Client: Which surface of the target, a Lactobacillus thioredoxin (thiol reductase), does this 82-residue minibinder cover?

Target: MNAKKADHLFTKKDRKDRYLYIGRPTCYYCRQYSPVLKDFSKLIKHKLYYLDVSASSKNDSYAFDVLQIPGTPTVMRINNGDVANAWVGGGKSASELYSFLKNN

Starting binder: MSKKEEKRLRILKSLLKALLAQLEDPIVYELEEEPEKFDREKLETYKKLVELYEEGKYQEVRRMYVEVFRRYYPHADVRERQ

Here is the predicted structure of the unmutated complex.
């Protein structure tokens, strides 16, 4: 997806969870975490949205200048226009990541 | 402030709240379950970040968080934008 579509996730006020992964294929830790994210996407029972910061300068600027994430990989639970929870980096299993992001 | 600025501030505030929870998680675990691994410096840094957050100094929290995150979270490609 692109920056415009990612920003649209923050306009939804329907109180439904949406999950956004922000990363890039050239990020070592993103590559290492890829199998976990595949399993995580099955647990959320919804689409895991993906913003690739390497795909364009607009994607990069949106992630790091507008949202101001500190690094990649980043996974967010977005609800009602806000970041309801987020995790930066790898290290959690798919079930641990899901459990952490659902807490708020 | 404009509606666009309000939206960006709301998103930043909510992101920082989530990131503080991420930093707190291992601190609480170590204090309760593995006290020999407990790091008082990490706790004091966390307390400072929470203080700044409660004062509404979100850009300061963001700036300081990046430095803390790089030190304590080796599983991420950390980016600082100047």
């Amino acid at each position: 997806m692109n920056a415009k579509k990612a920003d649209h996730l923050f306009t939804k006020k329907d109180r439904k969870d949406r999950y956004l992964y922000i990363g890039r294929p050239t990020c070592y830790y993103c590559r290492q975490y890829s199998p976990v994210l595949k399993d995580f996407s099955k647990l959320i029972k919804h689409k895991l949205y993906y913003l690739d910061v390497s795909a364009s300068s607009k994607n990069d600027s949106y992630a790091f200048d507008v949202l101001q994430i500190p690094g990649t990989p980043t996974v967010m639970r977005i609800n009602n226009g806000d970041v309801a929870n987020a995790w930066v980096g790898g290290g959690k299993s798919a079930s641990e990541l899901y459990s952490f992001l659902k807490n708020n | 402030m404009s509606k666009k600025e309000e939206k960006r501030l709301r998103i930043l505030k909510s992101l920082l709240k989530a990131l503080l929870a991420q930093l707190e998680d291992p601190i609480v675990y170590e204090l309760e379950e593995e006290p020999e691994k407990f790091d008082r410096e990490k706790l004091e840094t966390y307390k400072k970040l929470v203080e700044l957050y409660e004062e509404g100094k979100y850009q300061e929290v963001r700036r300081m968080y990046v430095e803390v995150f790089r030190r304590y979270y080796p599983h991420a490609d950390v980016r600082e934008r100047q």

Consultant: The binder's first helix lies along the target's strand from Asp82 to Val88, its third helix meets Gln68 to Pro70, and its tail reaches Arg24, Tyr29 and Thr72. All structures and outcomes here are model predictions, plausible but untested by experiment.

Client: Binder Tyr65 rests on target Pro70, while Arg81 pairs with target Asp60 and Asp65. Should Y65H/R81K be considered a gain-of-binding variant?

Consultant: No, it is predicted to be neutral, so the parent sequence stays. Neither new residue keeps a steady contact, suggesting that the old ones are dispensable.

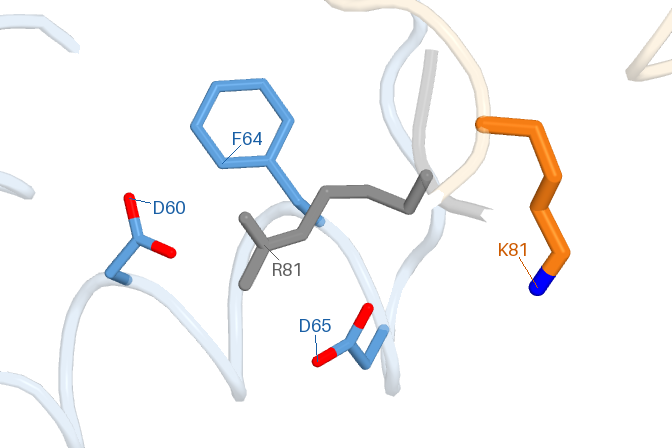
R81K near target Asp60, Phe64 and Asp65, with the old side chain gray, the new orange and the target blue. The close-ups each come from a single predicted structure, whose polar contacts are dashed; the description keeps to bonds found in a majority of the models.

Client: Would D77F/V78I/R79D hurt binding? Binder Asp77 and Arg79 form salt bridges with target Arg24 and Asp60, respectively, and Val78 grazes Pro70.

Consultant: No, likely no real effect, and it isn't kept. The tail shifts: Phe77 lies against target Tyr29 and Gly90, Ile78 meets Val88, and Asp79 takes over the backbone bond to Thr72. These contacts may offset those lost.

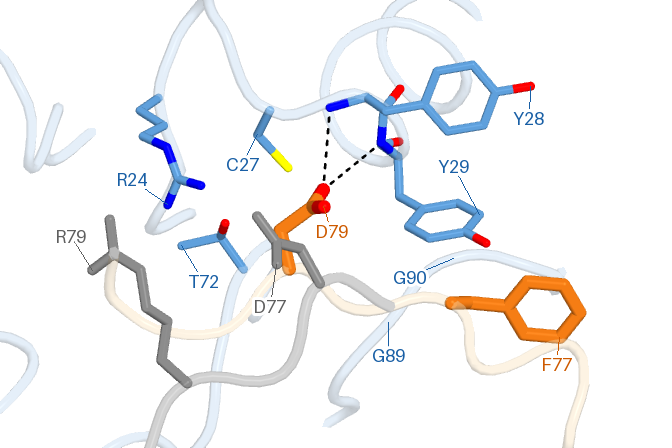
D77F and R79D near target Arg24, Tyr29 and Thr72, with the old binder overlaid on the new pose.

Client: Binder Arg10 touches target Asp82, Leu12 touches Gln68, and Leu15 sits against Ile69 and Val83. What is your best estimate for R10N/L12Y/L15H?

Consultant: Binding weakens, by this estimate. Asn10 hardly reaches target Asp82, Tyr12 keeps Gln68, and His15 bonds to the Leu67 backbone. Polar histidine among Ile69, Met76 and Val83 may be costly, though it isn't isolated.

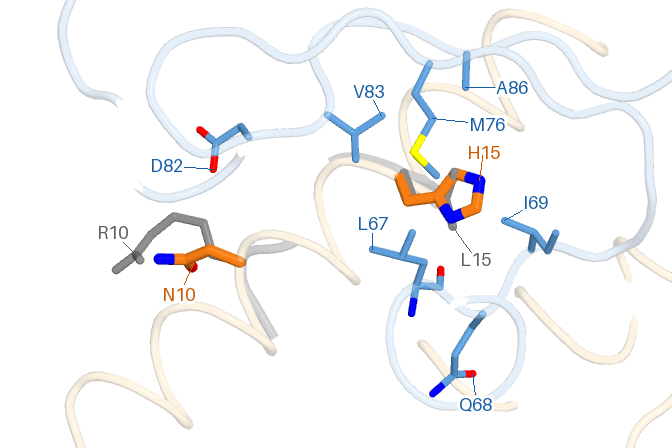
L15H and R10N near target Leu67, Ile69, Asp82 and Val83.

Client: Binder Gln59 brushes target Gln68, Tyr65 meets Pro70, and Arg81 bridges Asp60 and Asp65. Describe the change in predicted affinity from Q59L/Y65W/R81N.

Consultant: Predicted affinity holds steady, so the parent sequence stands. Trp65 keeps target Pro70, Leu59 loses contact and Asn81 only skims Gln68. Again, Arg81's salt bridges seem expendable.

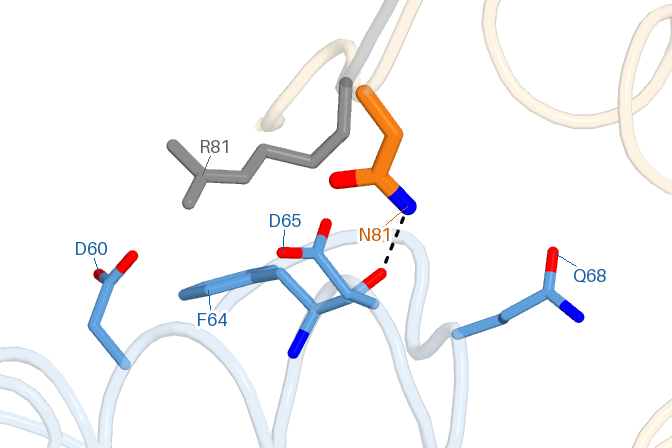
R81N near target Asp60, Asp65 and Gln68.

Client: Is K7F/M64I/D77E a gain-of-binding variant? Binder Lys7 pairs with target Asp7, Met64 has no steady contact, and Asp77 holds Arg24 and Thr72.

Consultant: Yes, it is predicted to gain binding and becomes the parent sequence. Phe7 settles against target Phe10 and Val66, Glu77 preserves aspartate's contacts, and Ile64 makes none. Covering that hydrophobic patch is a plausible reason.

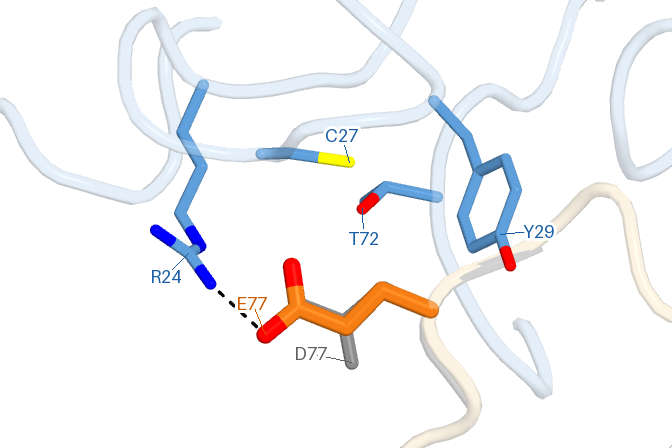
D77E near target Arg24, Cys27, Tyr29 and Thr72.

Client: Binder Arg8 contacts target Asp65 and Val66, Tyr73 has no stable partner, and His75 lies on Gly90. Would R8K/Y73F/H75Y hurt?

Consultant: No, it should help, actually, and all three replacements carry forward. Lys8 keeps target Val66 and bonds through its backbone to Gln68, Phe73 finds Trp87, and Tyr75 covers Tyr29, Gly90 and Gly91. Glycines expose flat backbone, which probably suits a broad ring.

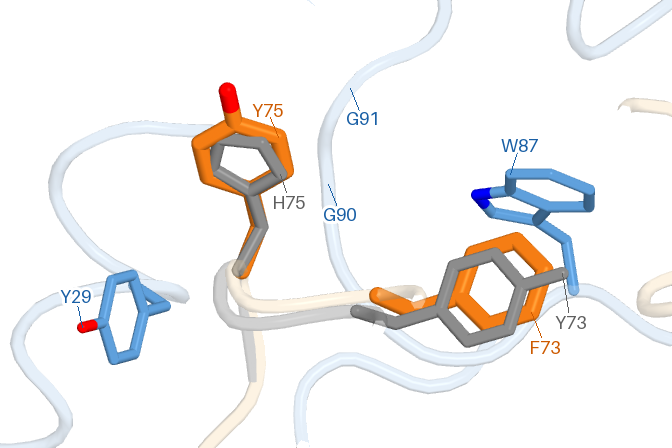
H75Y and Y73F near target Tyr29, Trp87, Gly90 and Gly91.

Client: Does L12R/A18M/A76E strengthen, weaken or preserve binding? Binder Leu12 touches target Gln68, Ala18 faces Asn85 and Ala86, and Ala76 grazes Thr72 and its surroundings.

Consultant: It weakens it greatly, by this estimate. Arg12 bonds to the target backbone at Asp65 and Val66, Glu76 reaches Tyr28 and Thr72, and Met18 trades Ala86 for Ala84. Methionine may be too bulky against the strand.

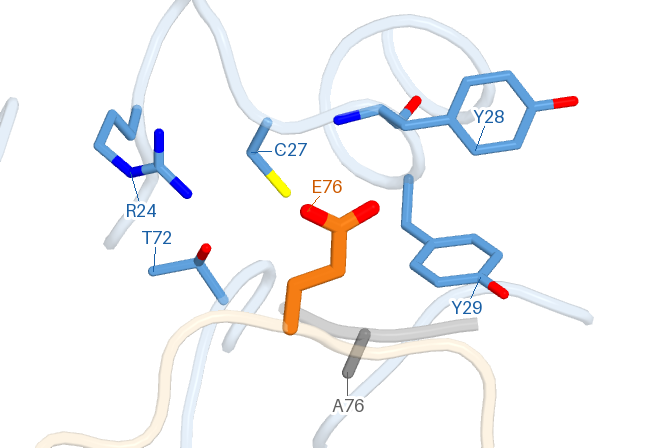
A76E near target Cys27, Tyr28 and Thr72, with the old binder overlaid on the new pose.

Client: Binder Phe7 covers target Phe10 and Val66, and Ala18 sits on Asn85 and Ala86. How does predicted affinity change with F7M/A18L?

Consultant: Predicted affinity falls sharply. Met7 keeps only target Phe10, Leu18 shifts toward Val83 and Ala84, and binder Ser14 loses its bond to the Val83 backbone. Crowding at the strand, poorer hydrophobic cover or both could be responsible.

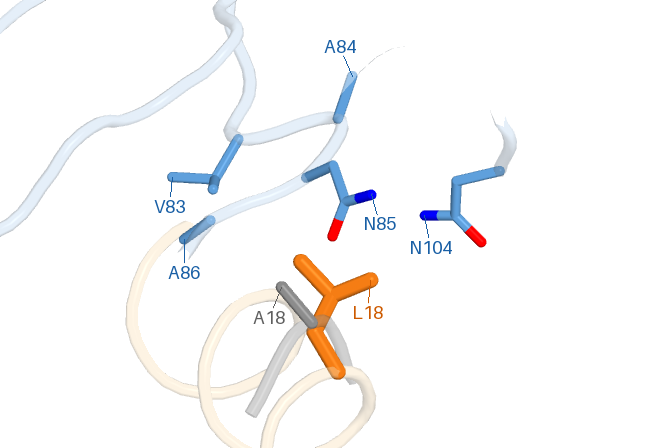
A18L near target Val83, Ala84, Asn85 and Ala86.

Client: Binder Lys8 contacts target Val66 and Gln68, while Gln22 lies on Trp87 and bonds to the Val88 backbone. Does K8A/Q22E count as a gain of binding?

Consultant: No, a large loss is predicted. Ala8 touches only target Gln68, and Glu22 pairs with Lys92 but gives up Val88. Glutamate cannot donate a hydrogen bond as glutamine can, which may matter here.

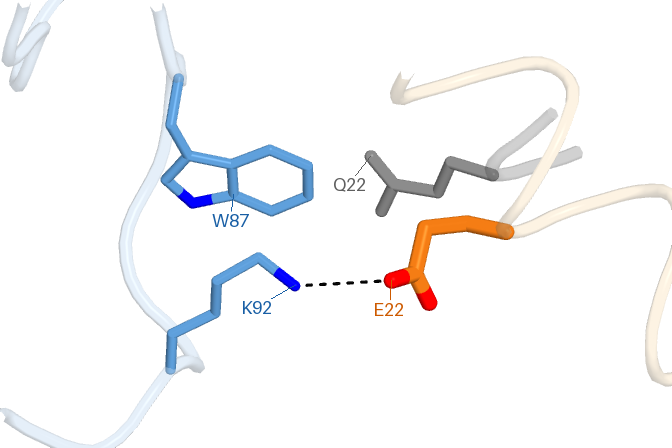
Q22E near target Trp87 and Lys92, with the old binder overlaid on the new pose.

Client: Would A76E/R79K hurt? Binder Ala76 sits loosely near target Thr72, and Arg79 contacts Asp60, Phe64 and Pro70.

Consultant: No, likely no real effect, and the parent sequence is unchanged. Glu76 engages target Arg24, Cys27 and Thr72, perhaps compensating as Lys79 lets go. This hints that L12R or A18M drives the loss in L12R/A18M/A76E.

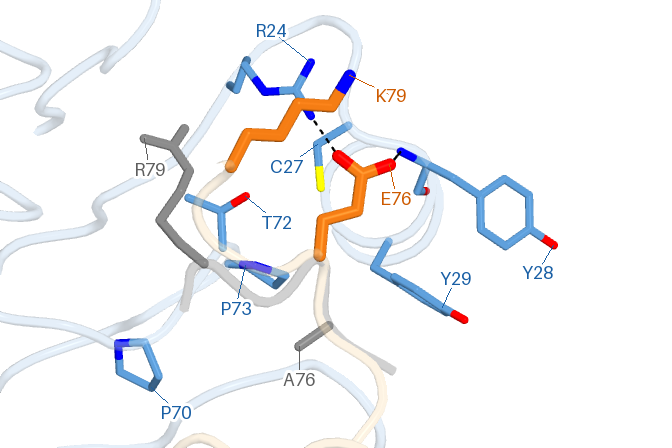
A76E and R79K near target Arg24, Cys27, Pro70 and Thr72.

Client: Binder Ala18 faces target Asn85 and Ala86, and Tyr75 spans Tyr29, Gly90 and Gly91. What is your estimate for A18V/Y75L?

Consultant: Binding is expected to weaken. Val18 keeps alanine's partners, but binder Ser14 again loses target Val83, and Leu75 misses Gly91. Extra bulk at 18 or the missing ring could explain it.

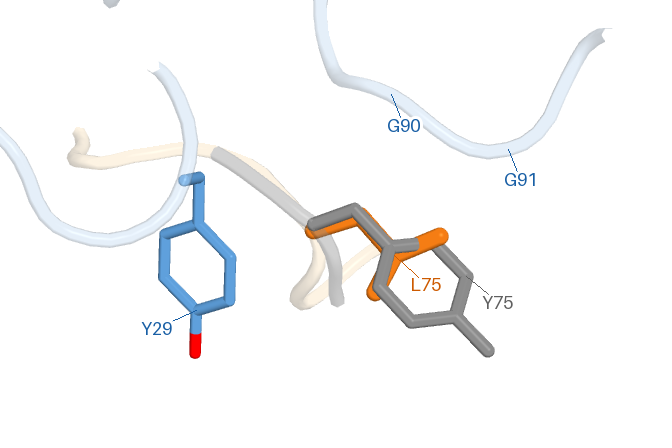
Y75L near target Tyr29, Gly90 and Gly91.

Client: Describe the predicted effect of E24A/A76V. Binder Glu24 has no steady contact, and Ala76 only skims the target around Thr72 and Gly89.

Consultant: Predicted affinity rises, making this the parent sequence. Ala24 stays out of contact, while Val76 nestles against target Gly71, Thr72 and Gly89, and binder Glu77 gains Tyr28 and Tyr29. Valine probably fills spare room and seats the loop.

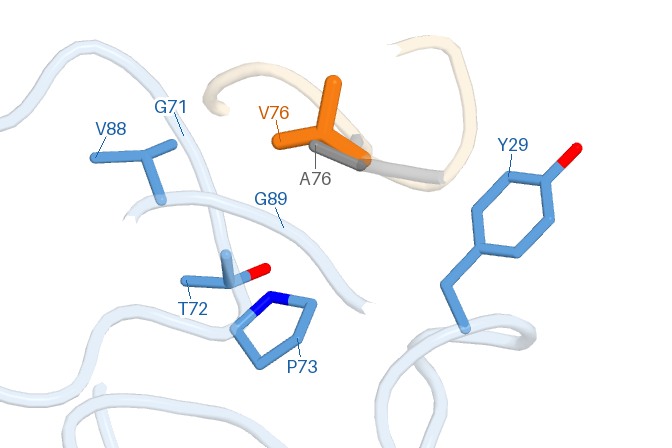
A76V near target Gly71, Thr72 and Gly89.

Client: Binder Lys8 touches target Val66 and Gln68, Gln22 holds Trp87 and Val88, and Asp25 meets Trp87, Phe100 and Lys92. Is K8Y/Q22W/D25Y a gain-of-binding variant?

Consultant: No, it loses heavily in the model. Tyr8 reaches target Asp7 and Trp22 meets Phe100, but Tyr25 has no steady partner. The rings apparently cannot make up for the lost bonds to Gln68, Val88 and Lys92.

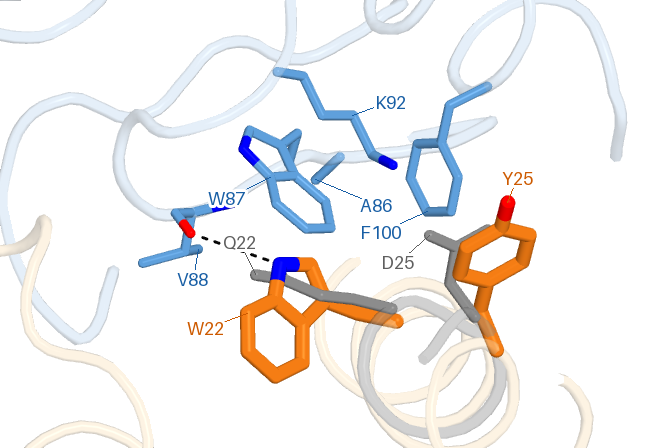
Q22W and D25Y near target Trp87, Val88, Lys92 and Phe100.

Client: Would K8F/F73M/E77Q hurt? Binder Lys8 lies on target Val66, Phe73 on Trp87, and Glu77 contacts Arg24, Cys27, Tyr28, Tyr29 and Thr72.

Consultant: Yes, it's predicted to hurt badly. Phe8 leaves target Val66, Met73 leaves Trp87, and uncharged Gln77 retains only Cys27 and Thr72. Any of these losses could contribute.

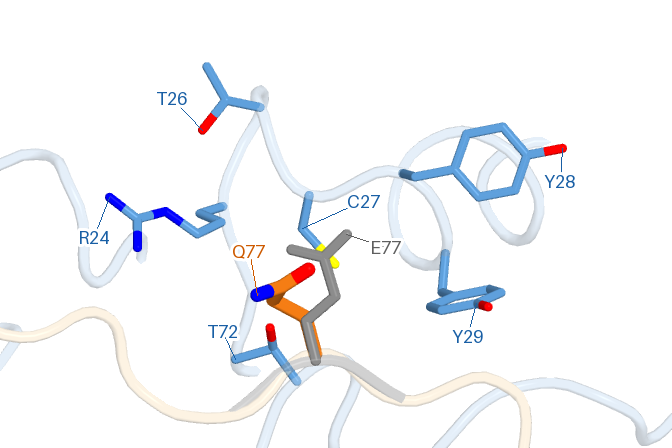
E77Q near target Arg24, Cys27, Tyr28, Tyr29 and Thr72.

Client: Binder Phe7 covers target Phe10 and Val66, Arg10 binds Gly81 and Asp82, and Gln22 bonds to Val88. Does F7N/R10M/Q22N strengthen, weaken or preserve binding?

Consultant: It weakens it greatly, by this estimate. Asn7 loses contact, Met10 scarcely reaches target Asp82, and the shorter Asn22 bonds to the Ala86 backbone instead. Several likely anchors change together, so none can be singled out.

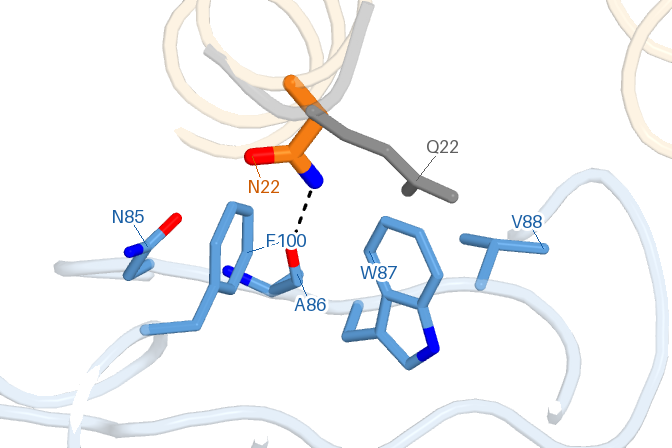
Q22N near target Ala86, Trp87, Val88 and Phe100.

Client: Binder Ile11 touches target Phe10, Leu67 and Val83, Lys17 brushes Asn104, and Glu77 pairs with Arg24. What does I11V/K17S/E77Y do to predicted affinity?

Consultant: Predicted affinity falls steeply. Val11 keeps only target Leu67, Ser17 makes no steady contact, and Tyr77 lies against Arg24 without a salt bridge. Thinner packing and lost charge may both count, although the variant containing D77F tolerates a ring there with a shifted tail.

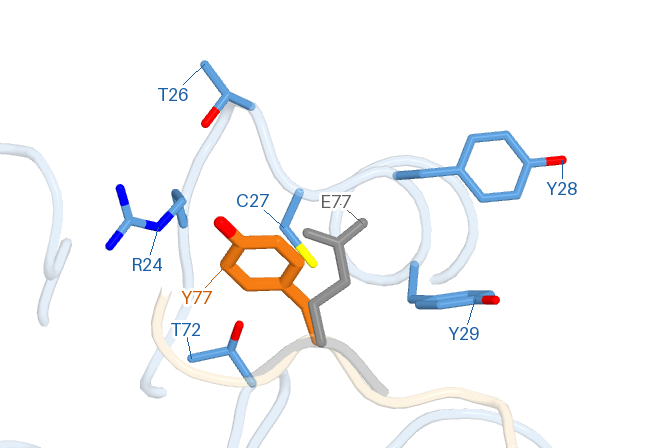
E77Y near target Arg24, Cys27 and Thr72.

Client: Which design comes out best overall?

Consultant: The one carrying K7F/R8K/E24A/M64I/Y73F/H75Y/A76V/D77E, with a confidently modelled interface and far better predicted binding than the start.

Its sequence: MSKKEEFKLRILKSLLKALLAQLADPIVYELEEEPEKFDREKLETYKKLVELYEEGKYQEVRRIYVEVFRRYFPYVEVRERQ

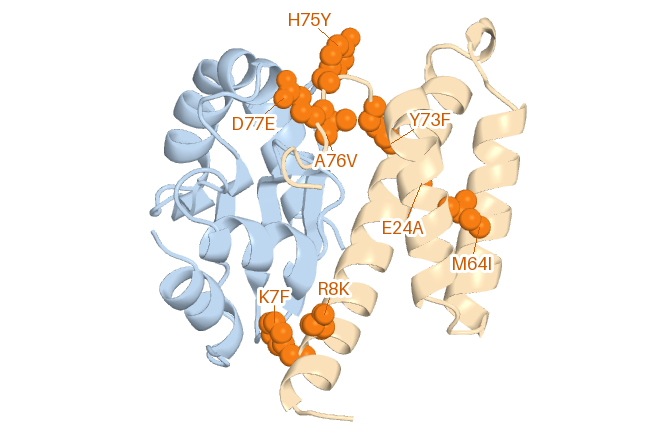
The whole final complex, with the target pale blue, the binder pale orange and the side chains changed from the start as orange spheres.

Client: So what does this target want from a binder?

Consultant: Every variant combines replacements, so individual preferences are inferences. On the binder's first helix, the predictions favor Phe7 and Ile11 over the target's hydrophobic patch around Phe10, Lys8 beside Val66, Arg10 by Asp82, a nonpolar residue at 15, and small Ala18 against the strand. Gln22 supplies a hydrogen bond to the target's Val88 backbone, and Asp25 a charge for Lys92.

In the binder's tail, they favor rings at 73 and 75 against target Trp87 and Gly90, a compact valine at 76, and an acid at 77 facing Arg24. Binder positions 59, 65 and 81 appear tolerant. The predictions argue against enlarging Ala18, replacing Gln22, shrinking Ile11, or giving up the rings at 7, 73 and 75.